User: How does a small helical protein grip a surface where greasy side chains lie among charged and polar ones? That is the problem at this site on PTS sugar transporter subunit IIA from Enterococcus.

Target: MTLFRKDGIFLIEDEHVKTSQEVFEIIGEKLISLGIVGDEFIEAIKERESKYPTGLETQPFAIAIPHTEVDCVNESCLIFVKSKTPIEFFEMVNNDKILEVNYLFFIIIKDREKQVSVIQDILEIATNEAKMVAINEAEDVNQIYEIIIG

Starting minibinder: SKEKKKQIKKLEELLKELPNTEHVDAILTPVFVFMDLNGLAKEYAEADDKYFKEVDEAKKEAGDDEEKLEKLIKKANKKNAKTLMKLLKKLQ

The predicted pose of the binder on its target:
């Protein structure tokens, strides 16, 4: 069973959203509203990303895997975001390299021991060219969800 | 390649910080991702399992003694860092 949620697939179509900080505010408010995380999530994930970037230069497209240590996680899940225009993320190994990222996988987990398997699930999707091309072409969240779980 | 060797060097620098950090997962995530993309996911998982077992044993041994727990966790982190650096060298 996957940790991806159908109600955890989001589209950002506002072309004025350009920074990871802006995305964290938009998506963080949605996750708080859904009861998935507590109020401290937005500040925590902003701080964590600034110190430990999560951009990955995968093929066919770069991704980000934002995450933080939050004690108020109510249910472990993976959240997917597709942005119409690229979002700037720093690369996680070469922290001075800026990546243009349209696909974000938020890791929301309670159990640190499961983080490895969660990242493997994400990378299996992110490096699957057929899936990523289909996600790039998809027009709605239901299409994206079906591609991710298929 | 030159890029891969540069990445390994930076990952080794991160691993040297592992014993002294409160943000263990922030150090370990890029190491795992790099190893997984280069075919060493199983080896990482074995090291990670040993690490978590040592952390669990440290908690049981220290009990309520926070100073003892900190020392034992630092030792576990140092041991894990050495294992992971050895695995990274296999990719050079």
């Amino acid at each position: 069973m996957t940790l991806f949620r159908k109600d955890g697939i989001f589209l950002i179509e506002d072309e004025h959203v350009k920074t990871s900080q802006e995305v964290f505010e938009i998506i963080g408010e949605k996750l708080i509203s859904l009861g998935i995380v507590g109020d401290e999530f937005i500040e925590a994930i902003k701080e964590r990303e600034s110190k430990y970037p999560t951009g990955l230069e995968t093929q066919p497209f770069a991704i980000a895997i934002p995450h933080t240590e939050v004690d108020c996680v109510n249910e472990s899940c993976l959240i997917f975001v597709k942005s119409k225009t690229p979002i700037e993320f720093f690369e996680m190994v070469n922290n001075d390299k800026i990546l243009e990222v349209n696909y974000l996988f938020f890791i929301i987990i309670k159990d640190r021991e499961k983080q490895v398997s969660v990242i493997q699930d994400i990378l299996e999707i992110a490096t699957n060219e057929a899936k990523m091309v289909a996600i790039n072409e998809a027009e709605d969240v239901n299409q994206i969800y079906e591609i991710i779980i298929g | 390649s030159k890029e891969k060797k540069k990445q390994i060097k930076k990952l080794e620098e991160l691993l040297k910080e592992l014993p002294n950090t409160e943000h263990v997962d922030a150090i370990l995530t890029p190491v795992f991702v790099f190893m997984d993309l280069n075919g060493l996911a199983k080896e990482y998982a074995e090291a990670d399992d040993k690490y978590f077992k040592e952390v669990d044993e440290a908690k049981k041994e220290a009990g309520d003694d926070e100073e003892k727990l900190e020392k034992l966790i630092k030792k576990a982190n140092k041991k894990n860092a050495k294992t992971l650096m050895k695995l990274l060298k296999k990719l050079q």

Advisor: It has to cover exposed hydrocarbon without stranding polar groups away from water. All structures and effects on binding here come from a model's assessment of the interface, not from measurement. Each variant is compared with the template, the best design so far.

User: What does F32Y do, in the binder's second helix?

Advisor: It is predicted to be beneficial and becomes the template. Like phenylalanine, tyrosine lies against the target's Val116, Ile119 and Gln120. Its hydroxyl may suit this partly polar patch, though no new hydrogen bond appears.

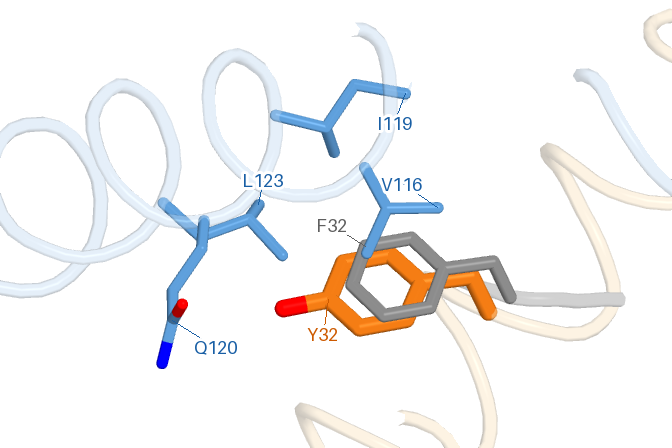
F32Y beside the target's Val116, Ile119, Gln120 and Leu123, with the old side chain gray, the new one orange and target residues blue. Only one of the repeated predictions is pictured each time, with dashes for its possible hydrogen bonds; some don't hold up in repeat predictions, and the text doesn't count them.

User: And A41S, in the third helix?

Advisor: Computed binding holds level, so the template stays. Alanine has no lasting contact, whereas serine hydrogen-bonds to the target's Gln120 through its backbone. Meanwhile, binder Asp25 loses its salt bridge to target Arg48, perhaps offsetting any gain.

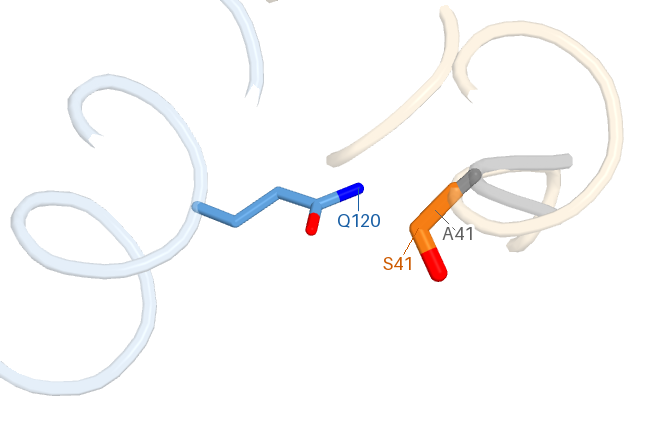
A41S with the target's Gln120.

User: What about F52M, further along that helix?

Advisor: Computed binding goes up, and Met52 joins the template. The binder's phenylalanine rests on target Glu113, while methionine rests on Arg112. A flexible chain may fit better along arginine's hydrocarbon stem. Binder Val33 and Leu37 also pick up contacts with target Met92 and Leu123, respectively.

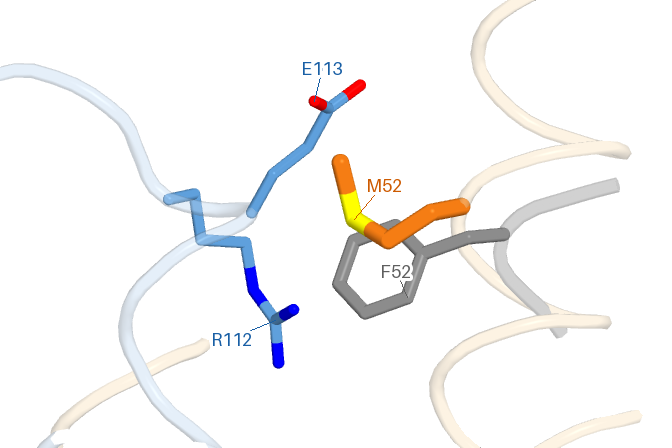
F52M near the target's Arg112 and Glu113.

User: How does D49A fare, in the same helix?

Advisor: It is predicted to be deleterious and is dropped. Neither residue keeps in touch with the target, but binder Asp25 trades its salt bridge with target Arg112 for one with Arg48. The effect may therefore be indirect.

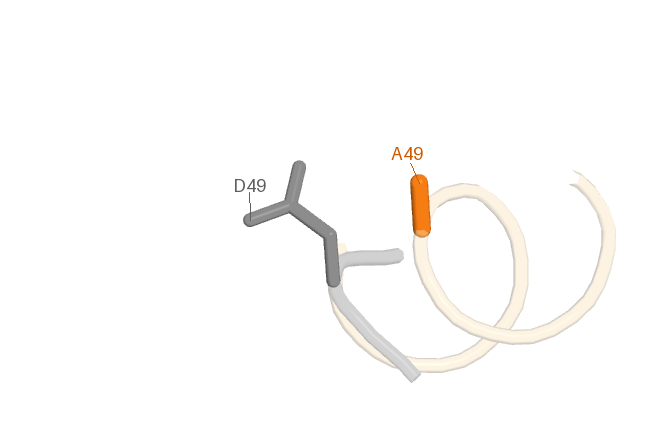
D49A, with no target residue close enough to draw.

User: What happens with Q7K, in the first helix?

Advisor: The prediction is neutral, leaving the template unchanged. Lysine keeps glutamine's contact with target Val93 and adds a salt bridge to Glu91. Exposed charge pairs often gain little, since water already solvates both partners well.

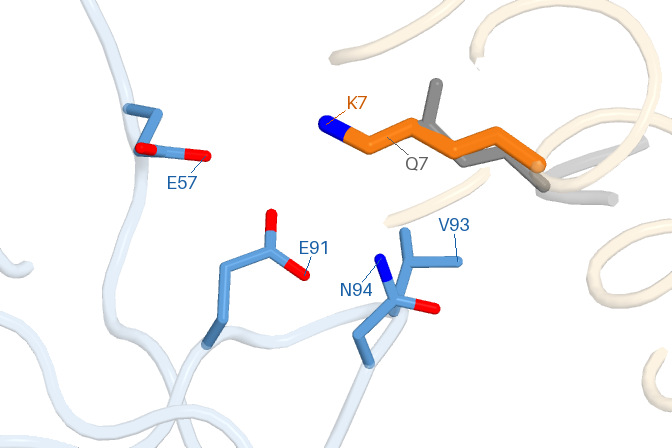
Q7K with the target's Glu57, Glu91, Val93 and Asn94.

User: And A45W, in the third helix?

Advisor: Computed binding falls sharply, so alanine stays. It only grazes the target's Val116 and Gln120. Tryptophan presses on Val116, but the hydrogen bonds from the binder's Ala41 backbone and Tyr44 to Gln120 disappear. The large ring probably crowds this spot.

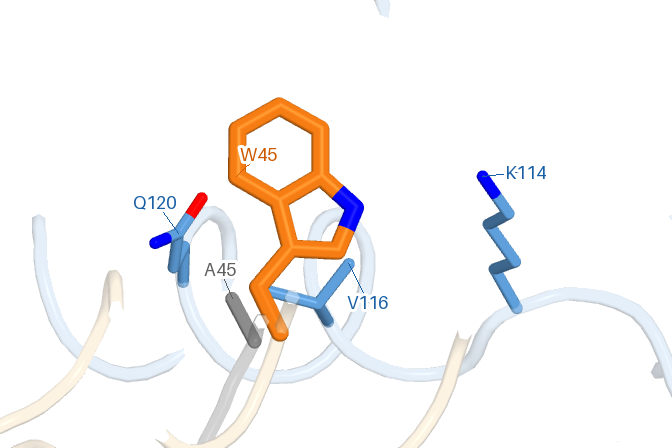
W45, from the replacement A45W, near the target's Lys114, Val116 and Gln120.

User: What if Q7K and A41S are combined with H23N, in the loop before the second helix?

Advisor: Together they are predicted to be beneficial, and all three enter the template. Lys7 again pairs with target Glu91, and position 41 bonds to Gln120 through its backbone with either alanine or serine. Binder His23 lies on target Tyr52 and hydrogen-bonds to Glu69, whereas asparagine only brushes them. Q7K and A41S are each neutral on earlier templates, but H23N is not tested alone, so no single replacement can take the credit.

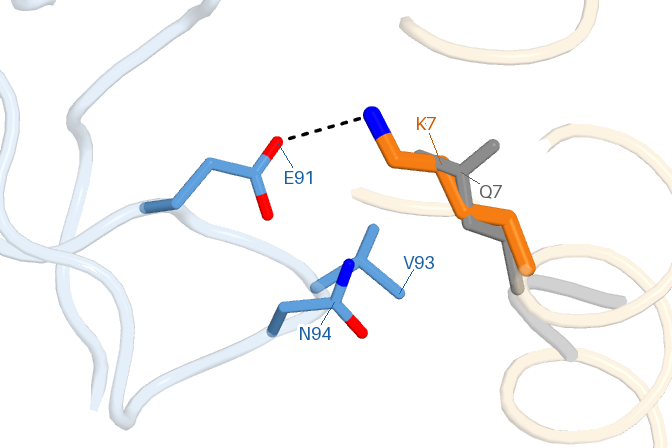
Q7K beside the target's Glu91, Val93 and Asn94.

User: How about K10R in the first helix, with A26L and T29G in the second?

Advisor: This variant is predicted to be strongly deleterious and is set aside. Arginine keeps lysine's contact with target Val93 but loses the hydrogen bond to Asn94. Leucine, like alanine, touches target Tyr52. Glycine gives up threonine's contact with Met92 and hydrogen bond to Gln115, and it tends to loosen helices. Any of these could contribute.

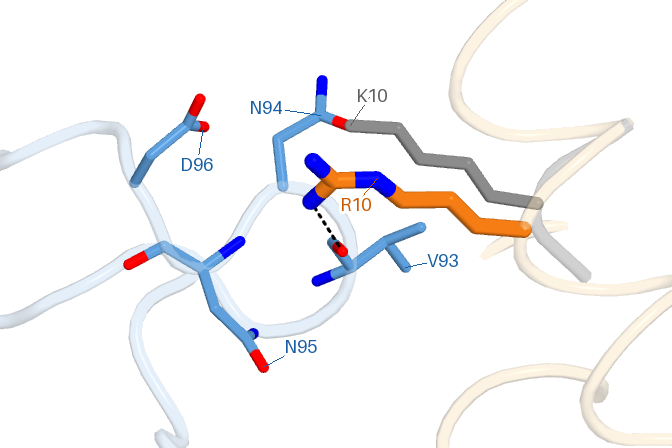
K10R near the target's Val93, Asn94, Asn95 and Asp96.

User: What do P30L, Y32W and A45I do, across the second and third helices?

Advisor: Computed binding drops steeply, and none is kept. Leucine touches target Met92, as proline does. Tryptophan reaches Ile119 and Gln120 and hydrogen-bonds to the backbone of Val116, which is tyrosine's only steady partner in this template. Isoleucine makes no lasting contact, and binder Ser41 loses its bond to Gln120. The added bulk may disturb the fit, though the blame cannot be divided.

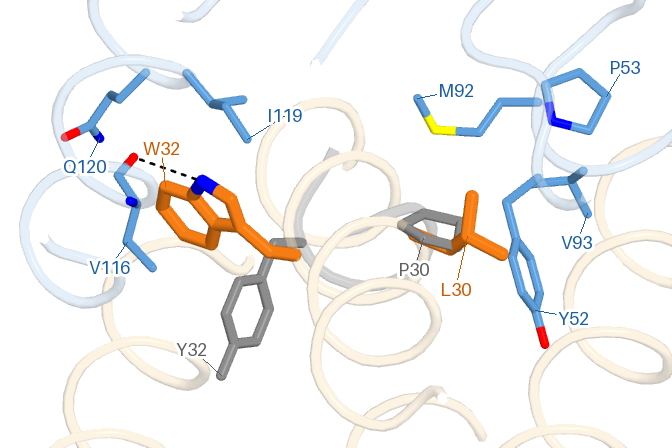
Y32W and P30L amid target residues including Met92, Val116, Ile119 and Gln120.

User: And K7V, in the first helix?

Advisor: Computed binding goes down, so Lys7 remains. Valine forfeits the salt bridge to target Glu91 and scarcely reaches Val93. Since glutamine and lysine perform alike earlier, reach may matter more than charge.

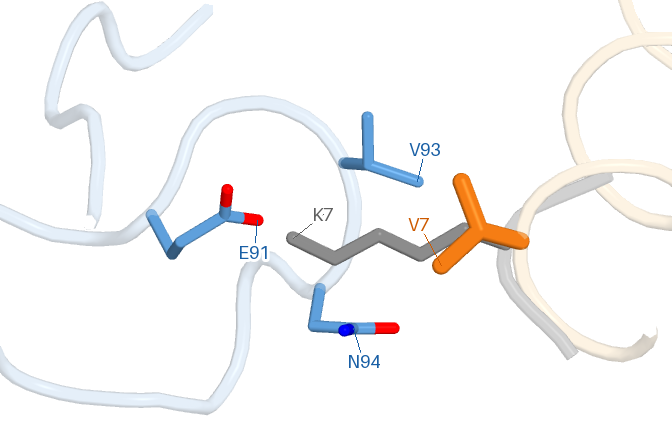
K7V with the target's Glu91, Val93 and Asn94.

User: What does E66D do, in the fourth helix?

Advisor: It is predicted to be neutral and is not adopted. Neither acid engages the target, and the charge is conserved.

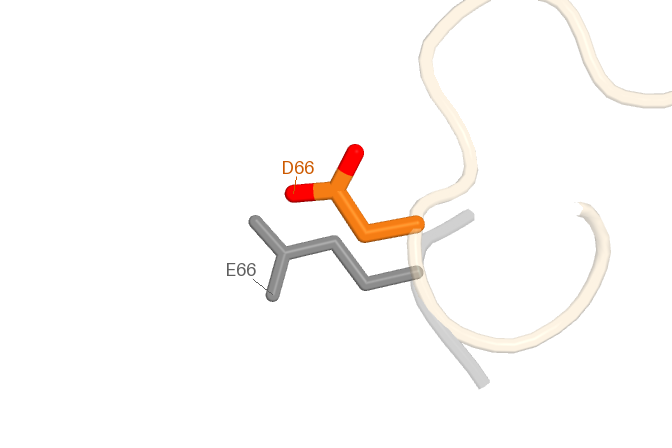
E66D, with no target residue near enough to show.

User: How does L37Y fare, in the second helix?

Advisor: The predicted effect is deleterious, and leucine stays. It nestles against the target's Thr58 and Leu123, while tyrosine leaves both for Thr127. The longer, rigid side chain seems to overshoot the patch.

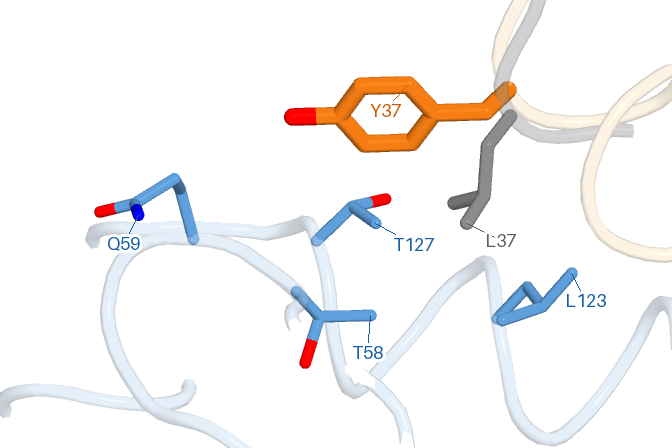
L37Y near the target's Thr58, Gln59, Leu123 and Thr127.

User: What about A26E, earlier in that helix?

Advisor: Computed binding barely moves, so the template keeps alanine. Glutamate preserves the contact with target Tyr52, adding a salt bridge to Arg48 and a hydrogen bond to His67. The cost of stripping water from the carboxylate may cancel these gains.

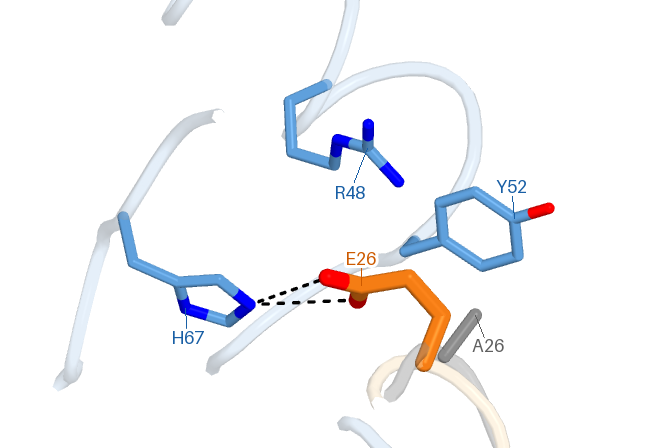
A26E with the target's Arg48, Tyr52 and His67.

User: And Y32K, V33L and D36K together, in the same helix?

Advisor: They are predicted to be highly deleterious and are not carried forward. Lys32 loses tyrosine's hold on target Val116. Leu33 keeps valine's contact with Leu56 and extends to Met92, Ile119 and Leu123. Lys36 touches Leu123, as aspartate does. Losing the ring and placing positive charges beside a greasy patch are plausible causes, but this variant cannot separate them.

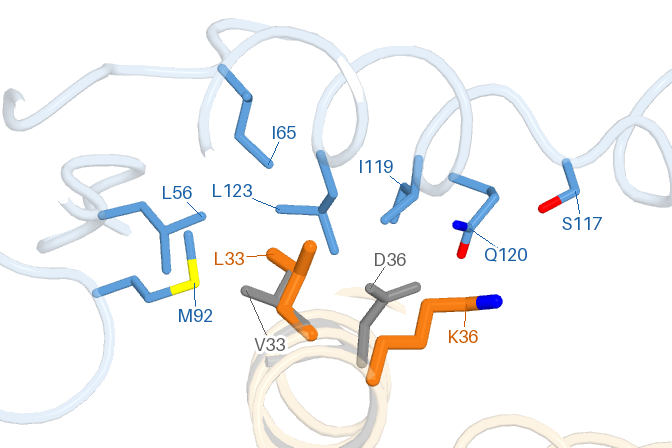
V33L and D36K among target residues including Leu56, Met92, Ile119 and Leu123.

User: What does D36I do on its own?

Advisor: Computed binding goes down, and aspartate is retained. Isoleucine spreads from target Leu123 onto Ile119 and Gln120, but binder Ser41 and Tyr44 lose their hydrogen bonds to Gln120. Its branched chain may displace that glutamine from its polar partners.

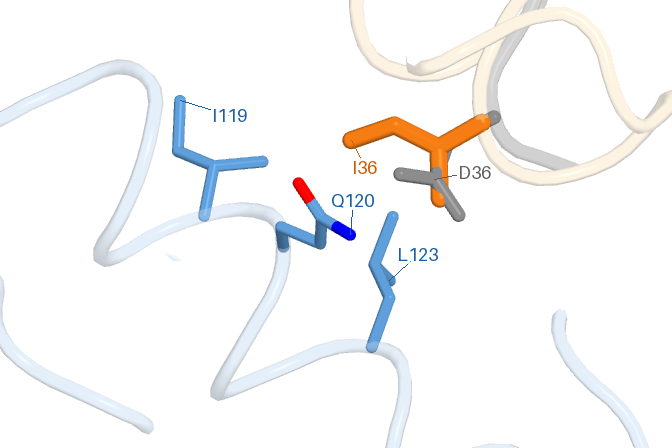
D36I beside the target's Ile119, Gln120 and Leu123.

User: Which design comes out best overall?

Advisor: The template carrying Q7K, H23N, F32Y, A41S and F52M. Its predicted binding is far better than the starting design's, and its interface is modelled with confidence.

Final sequence: SKEKKKKIKKLEELLKELPNTENVDAILTPVYVFMDLNGLSKEYAEADDKYMKEVDEAKKEAGDDEEKLEKLIKKANKKNAKTLMKLLKKLQ

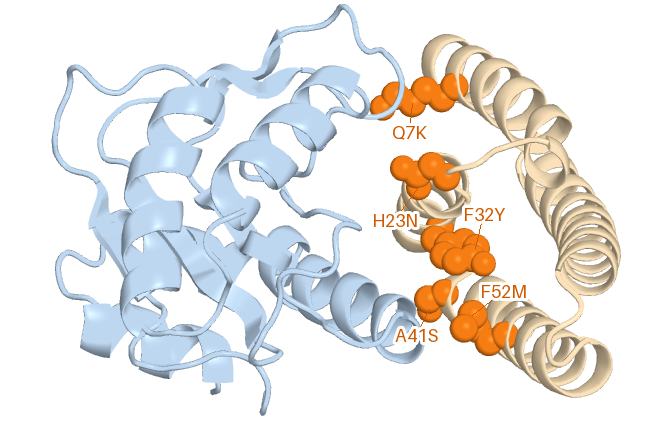
The final complex, with the target pale blue, the binder pale orange and side chains that differ from the start as orange spheres.

User: So what does this target want from a binder?

Advisor: The predictions favor a snug, mostly nonpolar second helix: tyrosine at 32 on target Val116, and leucine at 37 on Thr58 and Leu123. Binder Thr29 and Pro30 cover target Met92 and Val33 covers Leu56, though none is varied alone.

Around that core, they favor a long side chain at binder position 7, with Lys10, at the target's Glu91, Val93 and Asn94. Flexible Met52 and acidic Asp25 and Asp48 on the binder meet target Arg112, and Asp49 is worth keeping despite lacking direct contact.

Hydrogen bonds from the binder's Tyr44 and Ser41 backbone to target Gln120 look worth protecting, since one or both vanish in most variants with lower computed binding. The predictions argue against bulk at binder position 45, tyrosine at 37, valine at 7 and isoleucine at 36, and against assuming that an extra salt bridge is enough to help.